# A minibinder against cytochrome b-c1 complex subunit 7

The binder covered a largely helical surface of cytochrome b-c1 complex subunit 7 from Bacillariophycidae, where aromatic and aliphatic side chains lay among polar and charged ones. All structures and binding effects here were computed, not measured, and may be mistaken.

Target sequence: MATQMFSKGFMNWAAKAYQKSLAGELNKMGLRWEDLIISARAPVTEAMELADPDVMKGRMRRLKRASDLSYKGKVLTDYVDVAKLEPFKFELWDDVKKLQARDEEYAIMNLHKK

Starting binder, 65 residues in three helices and their loops: MSRLRREIIRLLRRHERYPFPLALVFQEFFPPGDPDFPEFDEDALPEAAEFFLRLIRRAIRVLEQ

Here is the predicted structure of the unmutated complex.
């Protein structure tokens, strides 16, 4: 607590600098961070089935576009305005957290059956 | 393994090396007091970094299947 010398202002500046770098990498692919860390496995698959269909269509369009760009060796930022991209928008995460908590609770119950 | 899949894994592994800056980025997208994310301050950065490191490693594991 009092052992660090860095101000919140410096930490916020550092976070913004890192955020810009990560956003640049994501924007070249046309992907969001959420697209990468939320994999198509249970419980994530269940969250995807329950999600707004427009959210899922958007995710699939981003993944297909990223695949096409990767195959062609192109970067998205050459073709679209970066300001229109939302690389850090989360649309599935709240539902994934709920399902992960449920599954962890369920696994604990099954472990105790033994 | 597709070219995009390999590019995503490379990206995730690169950022696996810098979990503290990554935790700071996610503080800005999750409001303070979120019950699933402890408040991130200078003293909580190791816990936040470990949390996001687990997410990254899980994503890599799924992609390598």
């Amino acid at each position: 607590m009092a052992t660090q010398m860095f101000s919140k202002g410096f930490m916020n500046w550092a976070a913004k600098a890192y955020q810009k770098s990560l956003a640049g990498e994501l924007n070249k692919m046309g992907l969001r961070w959420e697209d990468l860390i939320i994999s198509a496995r249970a419980p994530v698959t269940e969250a995807m089935e329950l999600a707004d269909p427009d959210v899922m269509k958007g995710r699939m369009r981003r993944l297909k576009r990223a695949s096409d760009l990767s195959y062609k060796g192109k970067v998205l930022t050459d073709y679209v305005d970066v300001a229109k991209l939302e690389p850090f928008k989360f649309e599935l995460w709240d539902d994934v957290k709920k399902l992960q908590a449920r599954d962890e609770e369920y696994a604990i119950m099954n472990l105790h059956k033994k | 393994m597709s070219r995009l899949r390999r590019e995503i894994i490379r990206l995730l592994r690169r950022h696996e090396r810098y979990p503290f800056p990554l935790a700071l980025v996610f503080q800005e997208f999750f409001p303070p007091g979120d019950p699933d994310f402890p408040e991130f301050d200078e003293d909580a950065l190791p816990e936040a970094a470990e949390f996001f490191l687990r997410l990254i490693r899980r994503a890599i594991r799924v992609l390598e299947q």

Swapped residues were always the binder's. Each mutant was made from and compared with the working design, the best so far.

## L24P/F51Y/A59G

Leu24 had touched target Ala15, Phe51 target Trp93, and Ala59 target Ile37. Where these swaps were made, predicted affinity slipped. No reliable pose emerged, perhaps because proline and glycine both destabilize helices.

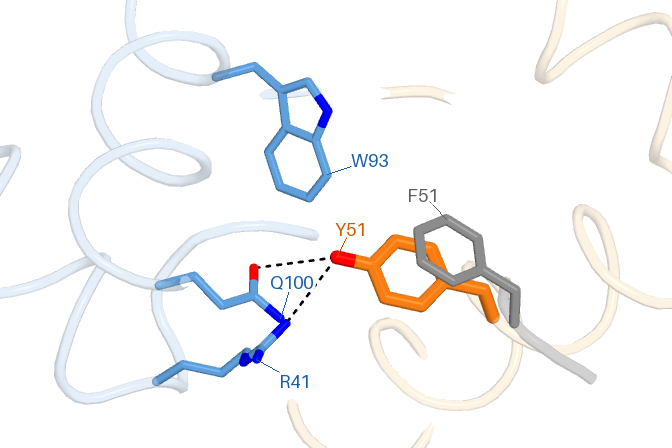
F51Y near target Arg41, Trp93 and Gln100, with the old side chain gray, the new one orange and target residues blue. Each close-up shows one of several predicted models, with close polar atoms joined by dashes; the text follows the consensus of the predictions, so the two can differ.

## L4T/D36I/R58V

Leu4 had rested on target Ala66, Ser67 and Ser70, Asp36 had paired with target Lys97, and Arg58 had no lasting partner. The swaps were predicted to be strongly affinity-reducing. The pose was uncertain, but lost packing and a lost salt bridge were plausible causes.

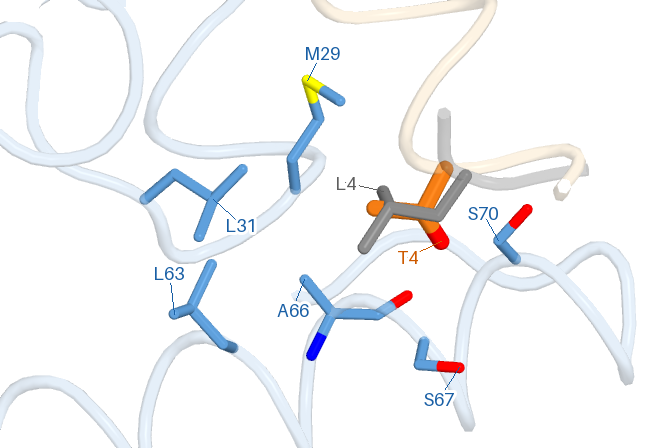
L4T laid onto the earlier pose, near target Ala66, Ser67 and Ser70.

## L24V/E28F

In helix 2, Leu24 had met target Ala15, while Glu28 grazed target Asn12, Lys16 and Gln19. Once swapped, the binder was expected to bind about as before. Val24 met target Met11 and Phe28 covered target Asn12 and Ala15, but contacts lost at target Glu25 may have offset this.

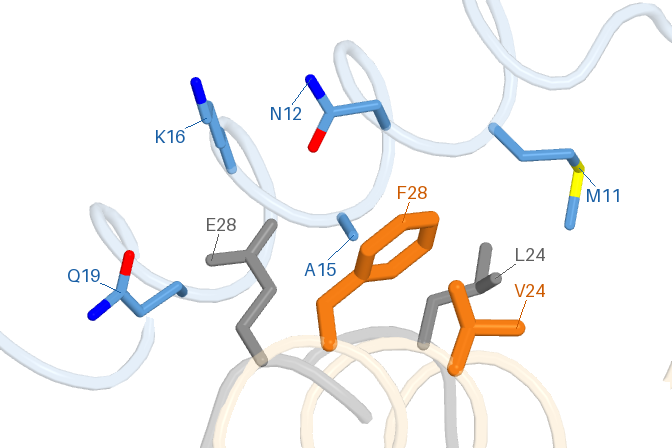
L24V/E28F beside target Met11, Asn12 and Ala15.

## I56E/A59M

In helix 3, Ile56 had leaned on target Trp33 and Ala59 on target Ile37. The computed change in binding was a decrease. No clear arrangement was found; this nonpolar patch may have resisted the charge, the added bulk or both.

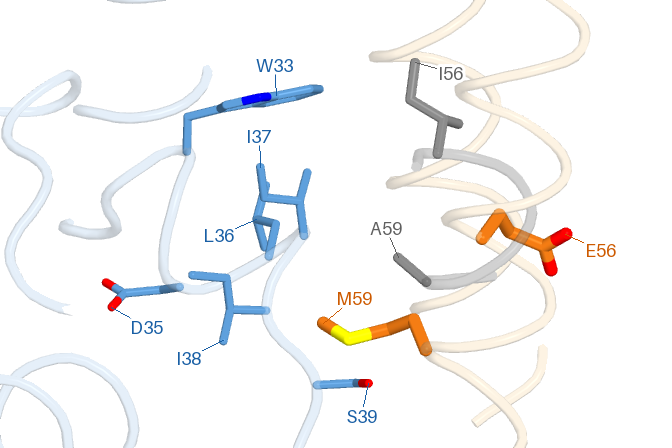
I56E/A59M laid onto the earlier pose, near target Trp33 and Ile37.

## L4Y/H15K/D43V

Leu4 had sat against target Ala66, His15 had hydrogen-bonded to target Tyr18 and Glu25, and Asp43 lacked a steady contact. This mutant was predicted to bind far worse. Its placement was unresolved, possibly because tyrosine crowded the site or lysine could not reproduce histidine's bonds.

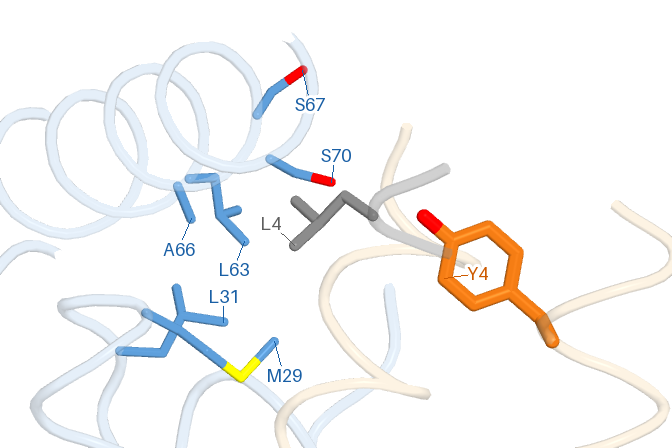
L4Y laid onto the earlier pose, near target Leu63, Ala66 and Ser70.

## L4I/F29A

Leu4 had contacted target Ala66, Ser67 and Ser70, and Phe29 target Gln19, Phe88 and Phe90. Taken together, the swaps appeared to disfavor modelled binding. No dependable pose remained. Alanine probably left the aromatic patch uncovered, though isoleucine's branching could also have mattered.

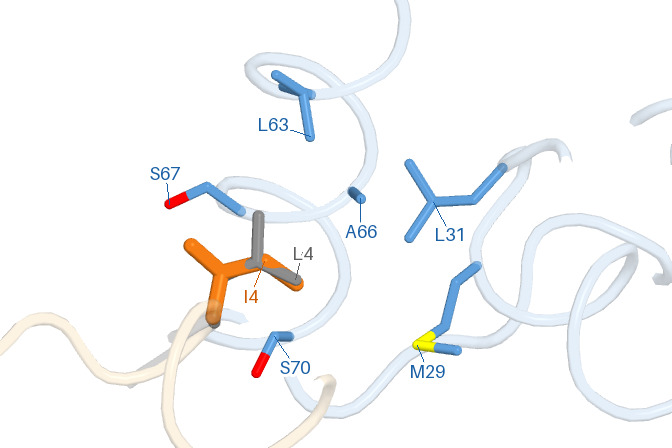
L4I beside target Ala66, Ser67 and Ser70.

## R14F/L55K/I56F

Arg14 had formed a salt bridge with target Glu25, while Leu55 and Ile56 touched target Trp93 and Trp33 respectively. With these swaps, predicted affinity fell. The complex was poorly defined; the missing bridge or disturbed tryptophan packing might explain the drop.

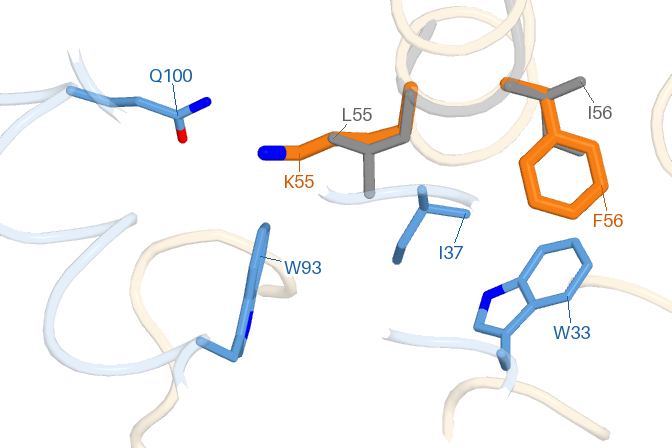
L55K/I56F laid onto the earlier pose, near target Trp33 and Trp93.

## L24R/E42V

Leu24 had touched target Ala15, and Glu42 had brushed target Phe6 and Lys8. The pair was predicted to be roughly affinity-neutral. Arg24 kept that contact and hydrogen-bonded to target Asn12, while Val42 skimmed target Thr3, suggesting tolerant edge positions.

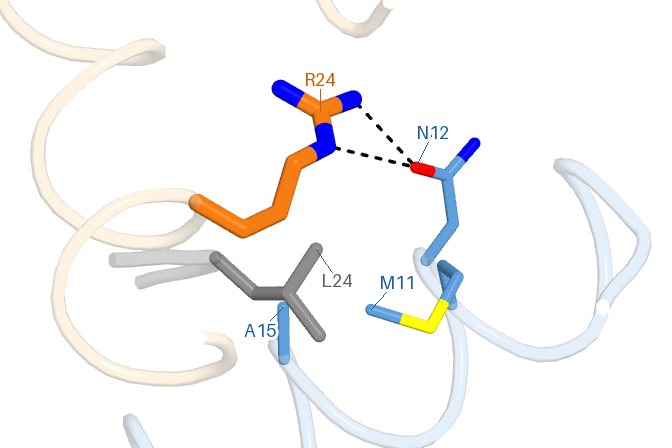
L24R beside target Met11, Asn12 and Ala15.

## Y18F/L24P/Q65F

Binder Tyr18 had grazed the target's own Tyr18, Leu24 had met target Ala15, and Gln65 had no stable partner. Once these swaps were in, the binder was expected to bind much more loosely. It found no convincing pose, and proline within helix 2 was again a suspect.

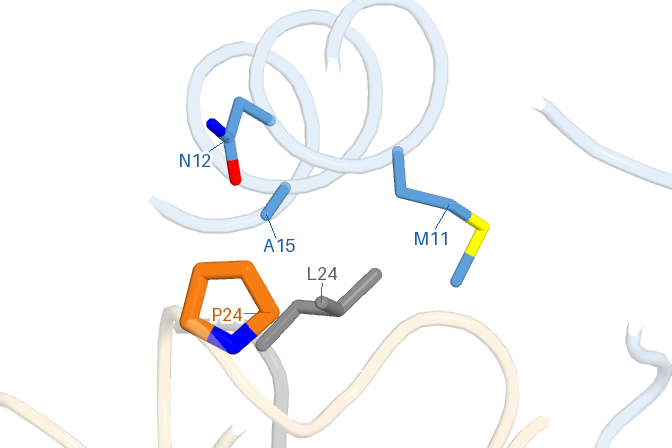
L24P beside target Met11, Asn12 and Ala15.

## E7Y/P21I/A59G

Glu7 had hydrogen-bonded to target Ser70, Pro21 had rested on target Tyr18, and Ala59 on target Ile37. Computed binding decreased. Without a trustworthy pose the cause stayed open, though a lost hydrogen bond or a loosened helix 3 would fit.

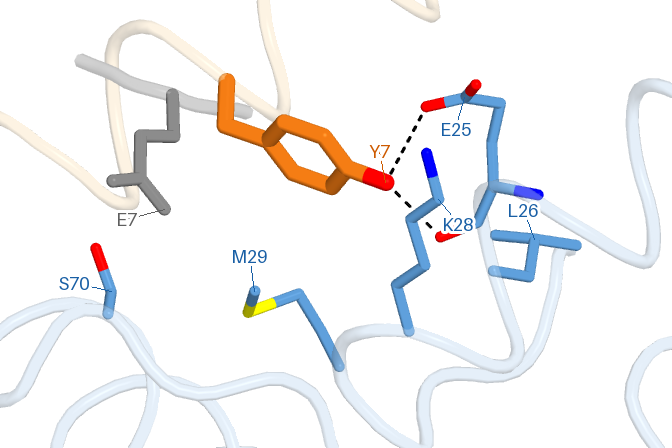
E7Y near target Lys28, Met29 and Ser70.

## L11R/V62L

Leu11 had lain against target Glu25, and Val62 against target Ser39 and Arg41. The mutant was predicted to bind far worse. Its contacts were unresolved. Despite the nearby glutamate, arginine may have been a poor substitute for leucine's nonpolar packing.

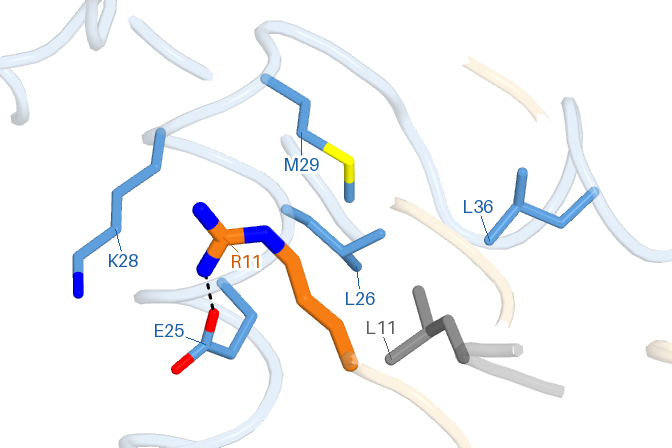
L11R near target Glu25, Leu26, Met29 and Leu36.

## L11Y/F29Y/A59P

Leu11 had touched target Glu25, Phe29 target Gln19, Phe88 and Phe90, and Ala59 target Ile37. As a set, the swaps appeared to disfavor predicted binding heavily. No firm pose resulted; proline could have kinked helix 3, and either tyrosine could have fitted badly.

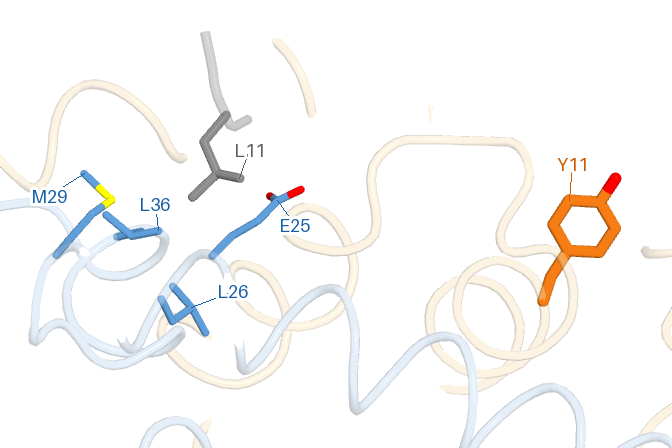
L11Y laid onto the earlier pose, near target Glu25 and Leu36.

## L12F/L55F/R58L

Leu12 had nestled against target Trp33 and Leu36, and Leu55 against target Trp93, while Arg58 lacked a regular partner. Where these swaps were made, computed affinity dropped steeply. The pose became uncertain, perhaps because rigid rings overfilled spaces suited to leucine.

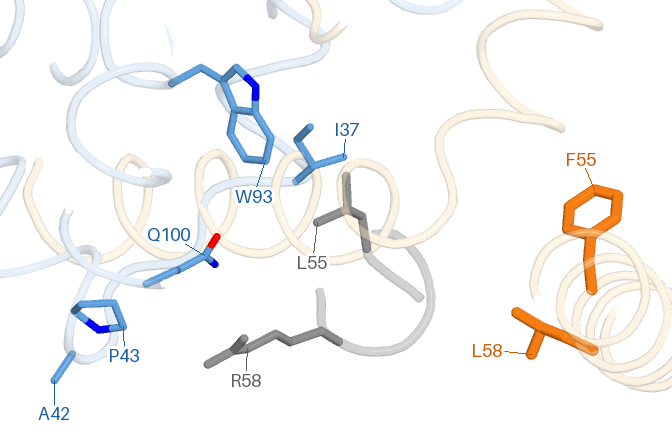
L55F/R58L laid onto the earlier pose, near target Ile37 and Trp93.

## R14K/P21F

Arg14 in helix 1 had paired with target Glu25, and Pro21 in helix 2 had touched target Tyr18. The swaps were predicted to be strongly affinity-enhancing, and this mutant became the working design.

Lys14 kept the salt bridge and also lay against target Glu25, while Phe21 spread over target Met11, Ala14 and Tyr18. Binder Tyr18 settled onto target Tyr18, and binder Arg58 hydrogen-bonded to the backbone of target Ala40. Broader nonpolar burial by Phe21 was a likely contributor, although neither swap was tested alone.

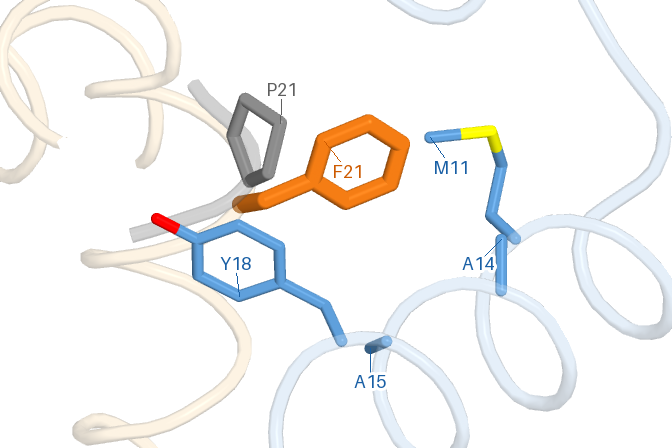
P21F beside target Met11, Ala14, Ala15 and Tyr18.

## E7R/L12I/F37W

Glu7 had bonded to target Ser70, Leu12 had met target Trp33 and Leu36, and loop residue Phe37 target Trp93. Once altered, the binder was expected to hold on far more loosely. No pose was reliable, leaving charge reversal and reshaped packing as possible causes.

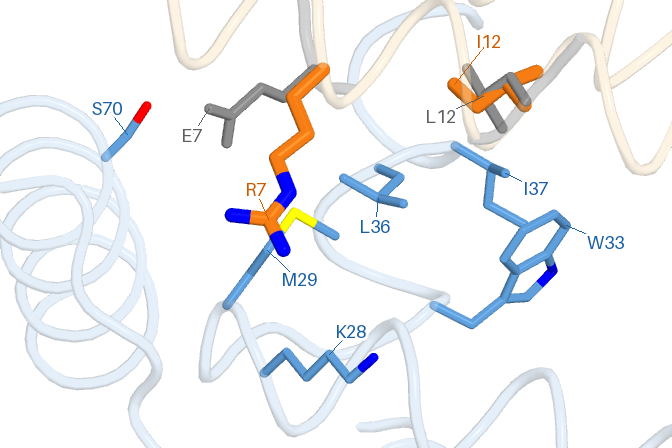
E7R/L12I near target Lys28, Trp33, Leu36 and Ser70.

## F29I/F51Y/F52Q

Phe29 had touched target Phe88, Phe51 target Trp93, and Phe52 nothing on the target consistently. Computed binding increased, and all three swaps joined the working design.

Ile29 reached target Phe88 and Phe90, Tyr51 stayed on target Trp93, and Gln52 still had no steady partner. Binder Arg58 moved from target Ala40 to target Arg41, despite the like charge. Isoleucine may have fitted the aromatic pair better, but its share could not be separated.

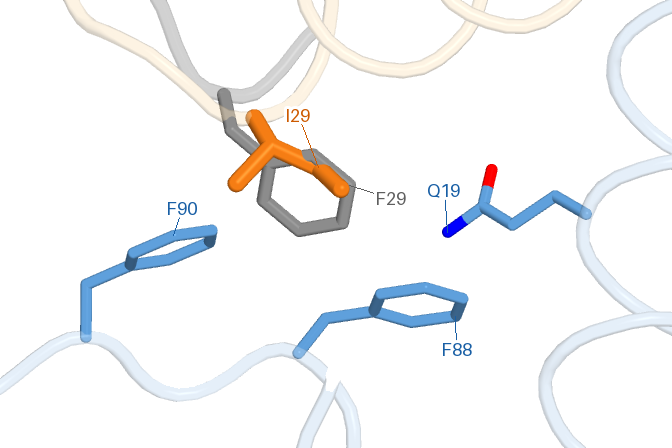
F29I beside target Gln19, Phe88 and Phe90.

## H15Y/A59F

His15 had linked target Tyr18 and Glu25 through hydrogen bonds, and Ala59 had abutted target Ile37. This mutant was predicted to bind much worse. It could not be placed with confidence, suggesting too little room for one or both larger side chains.

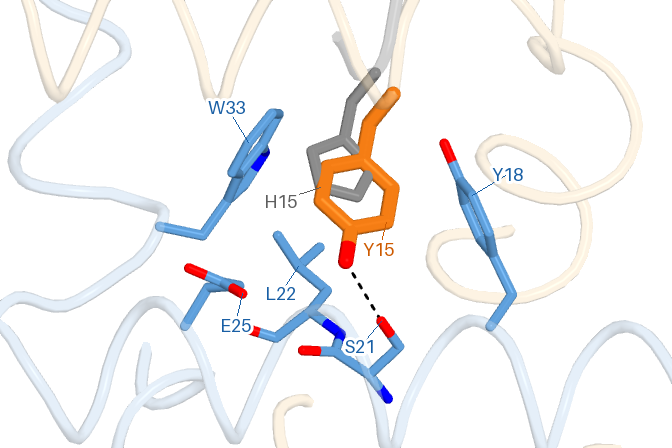
H15Y among target Tyr18, Leu22, Glu25 and Trp33.

## L24F/I56V

Leu24 had contacted target Ala15, and Ile56 target Trp33. Together, the swaps appeared about neutral for modelled binding. Both contacts survived and Phe24 also reached target Met11, again suggesting that extra surface at this edge added little.

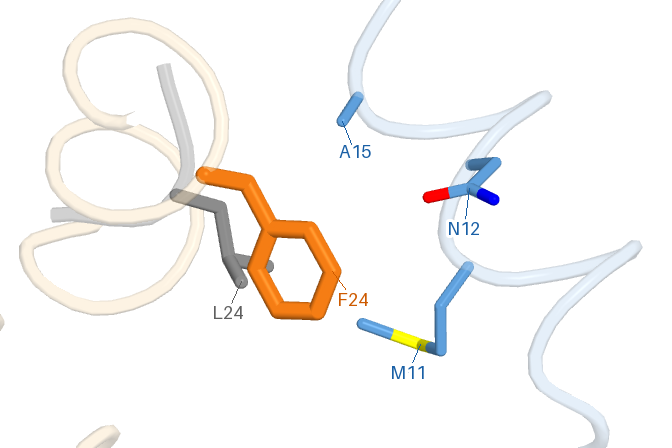
L24F beside target Met11, Asn12 and Ala15.

## R14K/P21F/F29I/F51Y/F52Q

The best design carried these five swaps. It had a confidently modelled interface and was predicted to bind far better than the starting binder.

Final sequence: MSRLRREIIRLLRKHERYPFFLALVFQEIFPPGDPDFPEFDEDALPEAAEYQLRLIRRAIRVLEQ

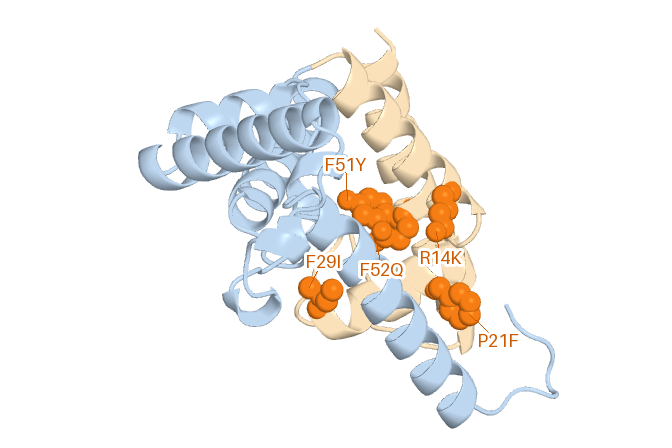
The final complex, with the target pale blue, the binder pale orange and the swapped side chains as orange spheres.

## What the predictions favored

In binder helix 1, the predictions favored aliphatic packing: Leu4 by target Ala66, Ile8 and Leu12 around target Leu36, and Leu11 along target Glu25. Polar contacts flanked these, with binder Glu7 on target Ser70, and a positive residue at 14 joining His15 on target Glu25.

The target's aromatics were best met with hydrophobic side chains. Binder Phe21, Leu22 and Val25 covered target Tyr18, binder Phe26 and Ile29 met target Phe90, and binder Phe30, Phe37, Tyr51 and Leu55 surrounded target Trp93. Isoleucine or valine at binder position 56 suited target Trp33, and small Ala59 suited target Ile37. Binder position 24 accepted aliphatic, aromatic and positive side chains.

The predictions disfavored mutants that put proline or glycine into the helices, placed charge at binder positions 55 or 56, or replaced binder Leu4, Glu7, Leu11, Leu12, His15 or Ala59. Every mutant combined several swaps, so these preferences remained inferences.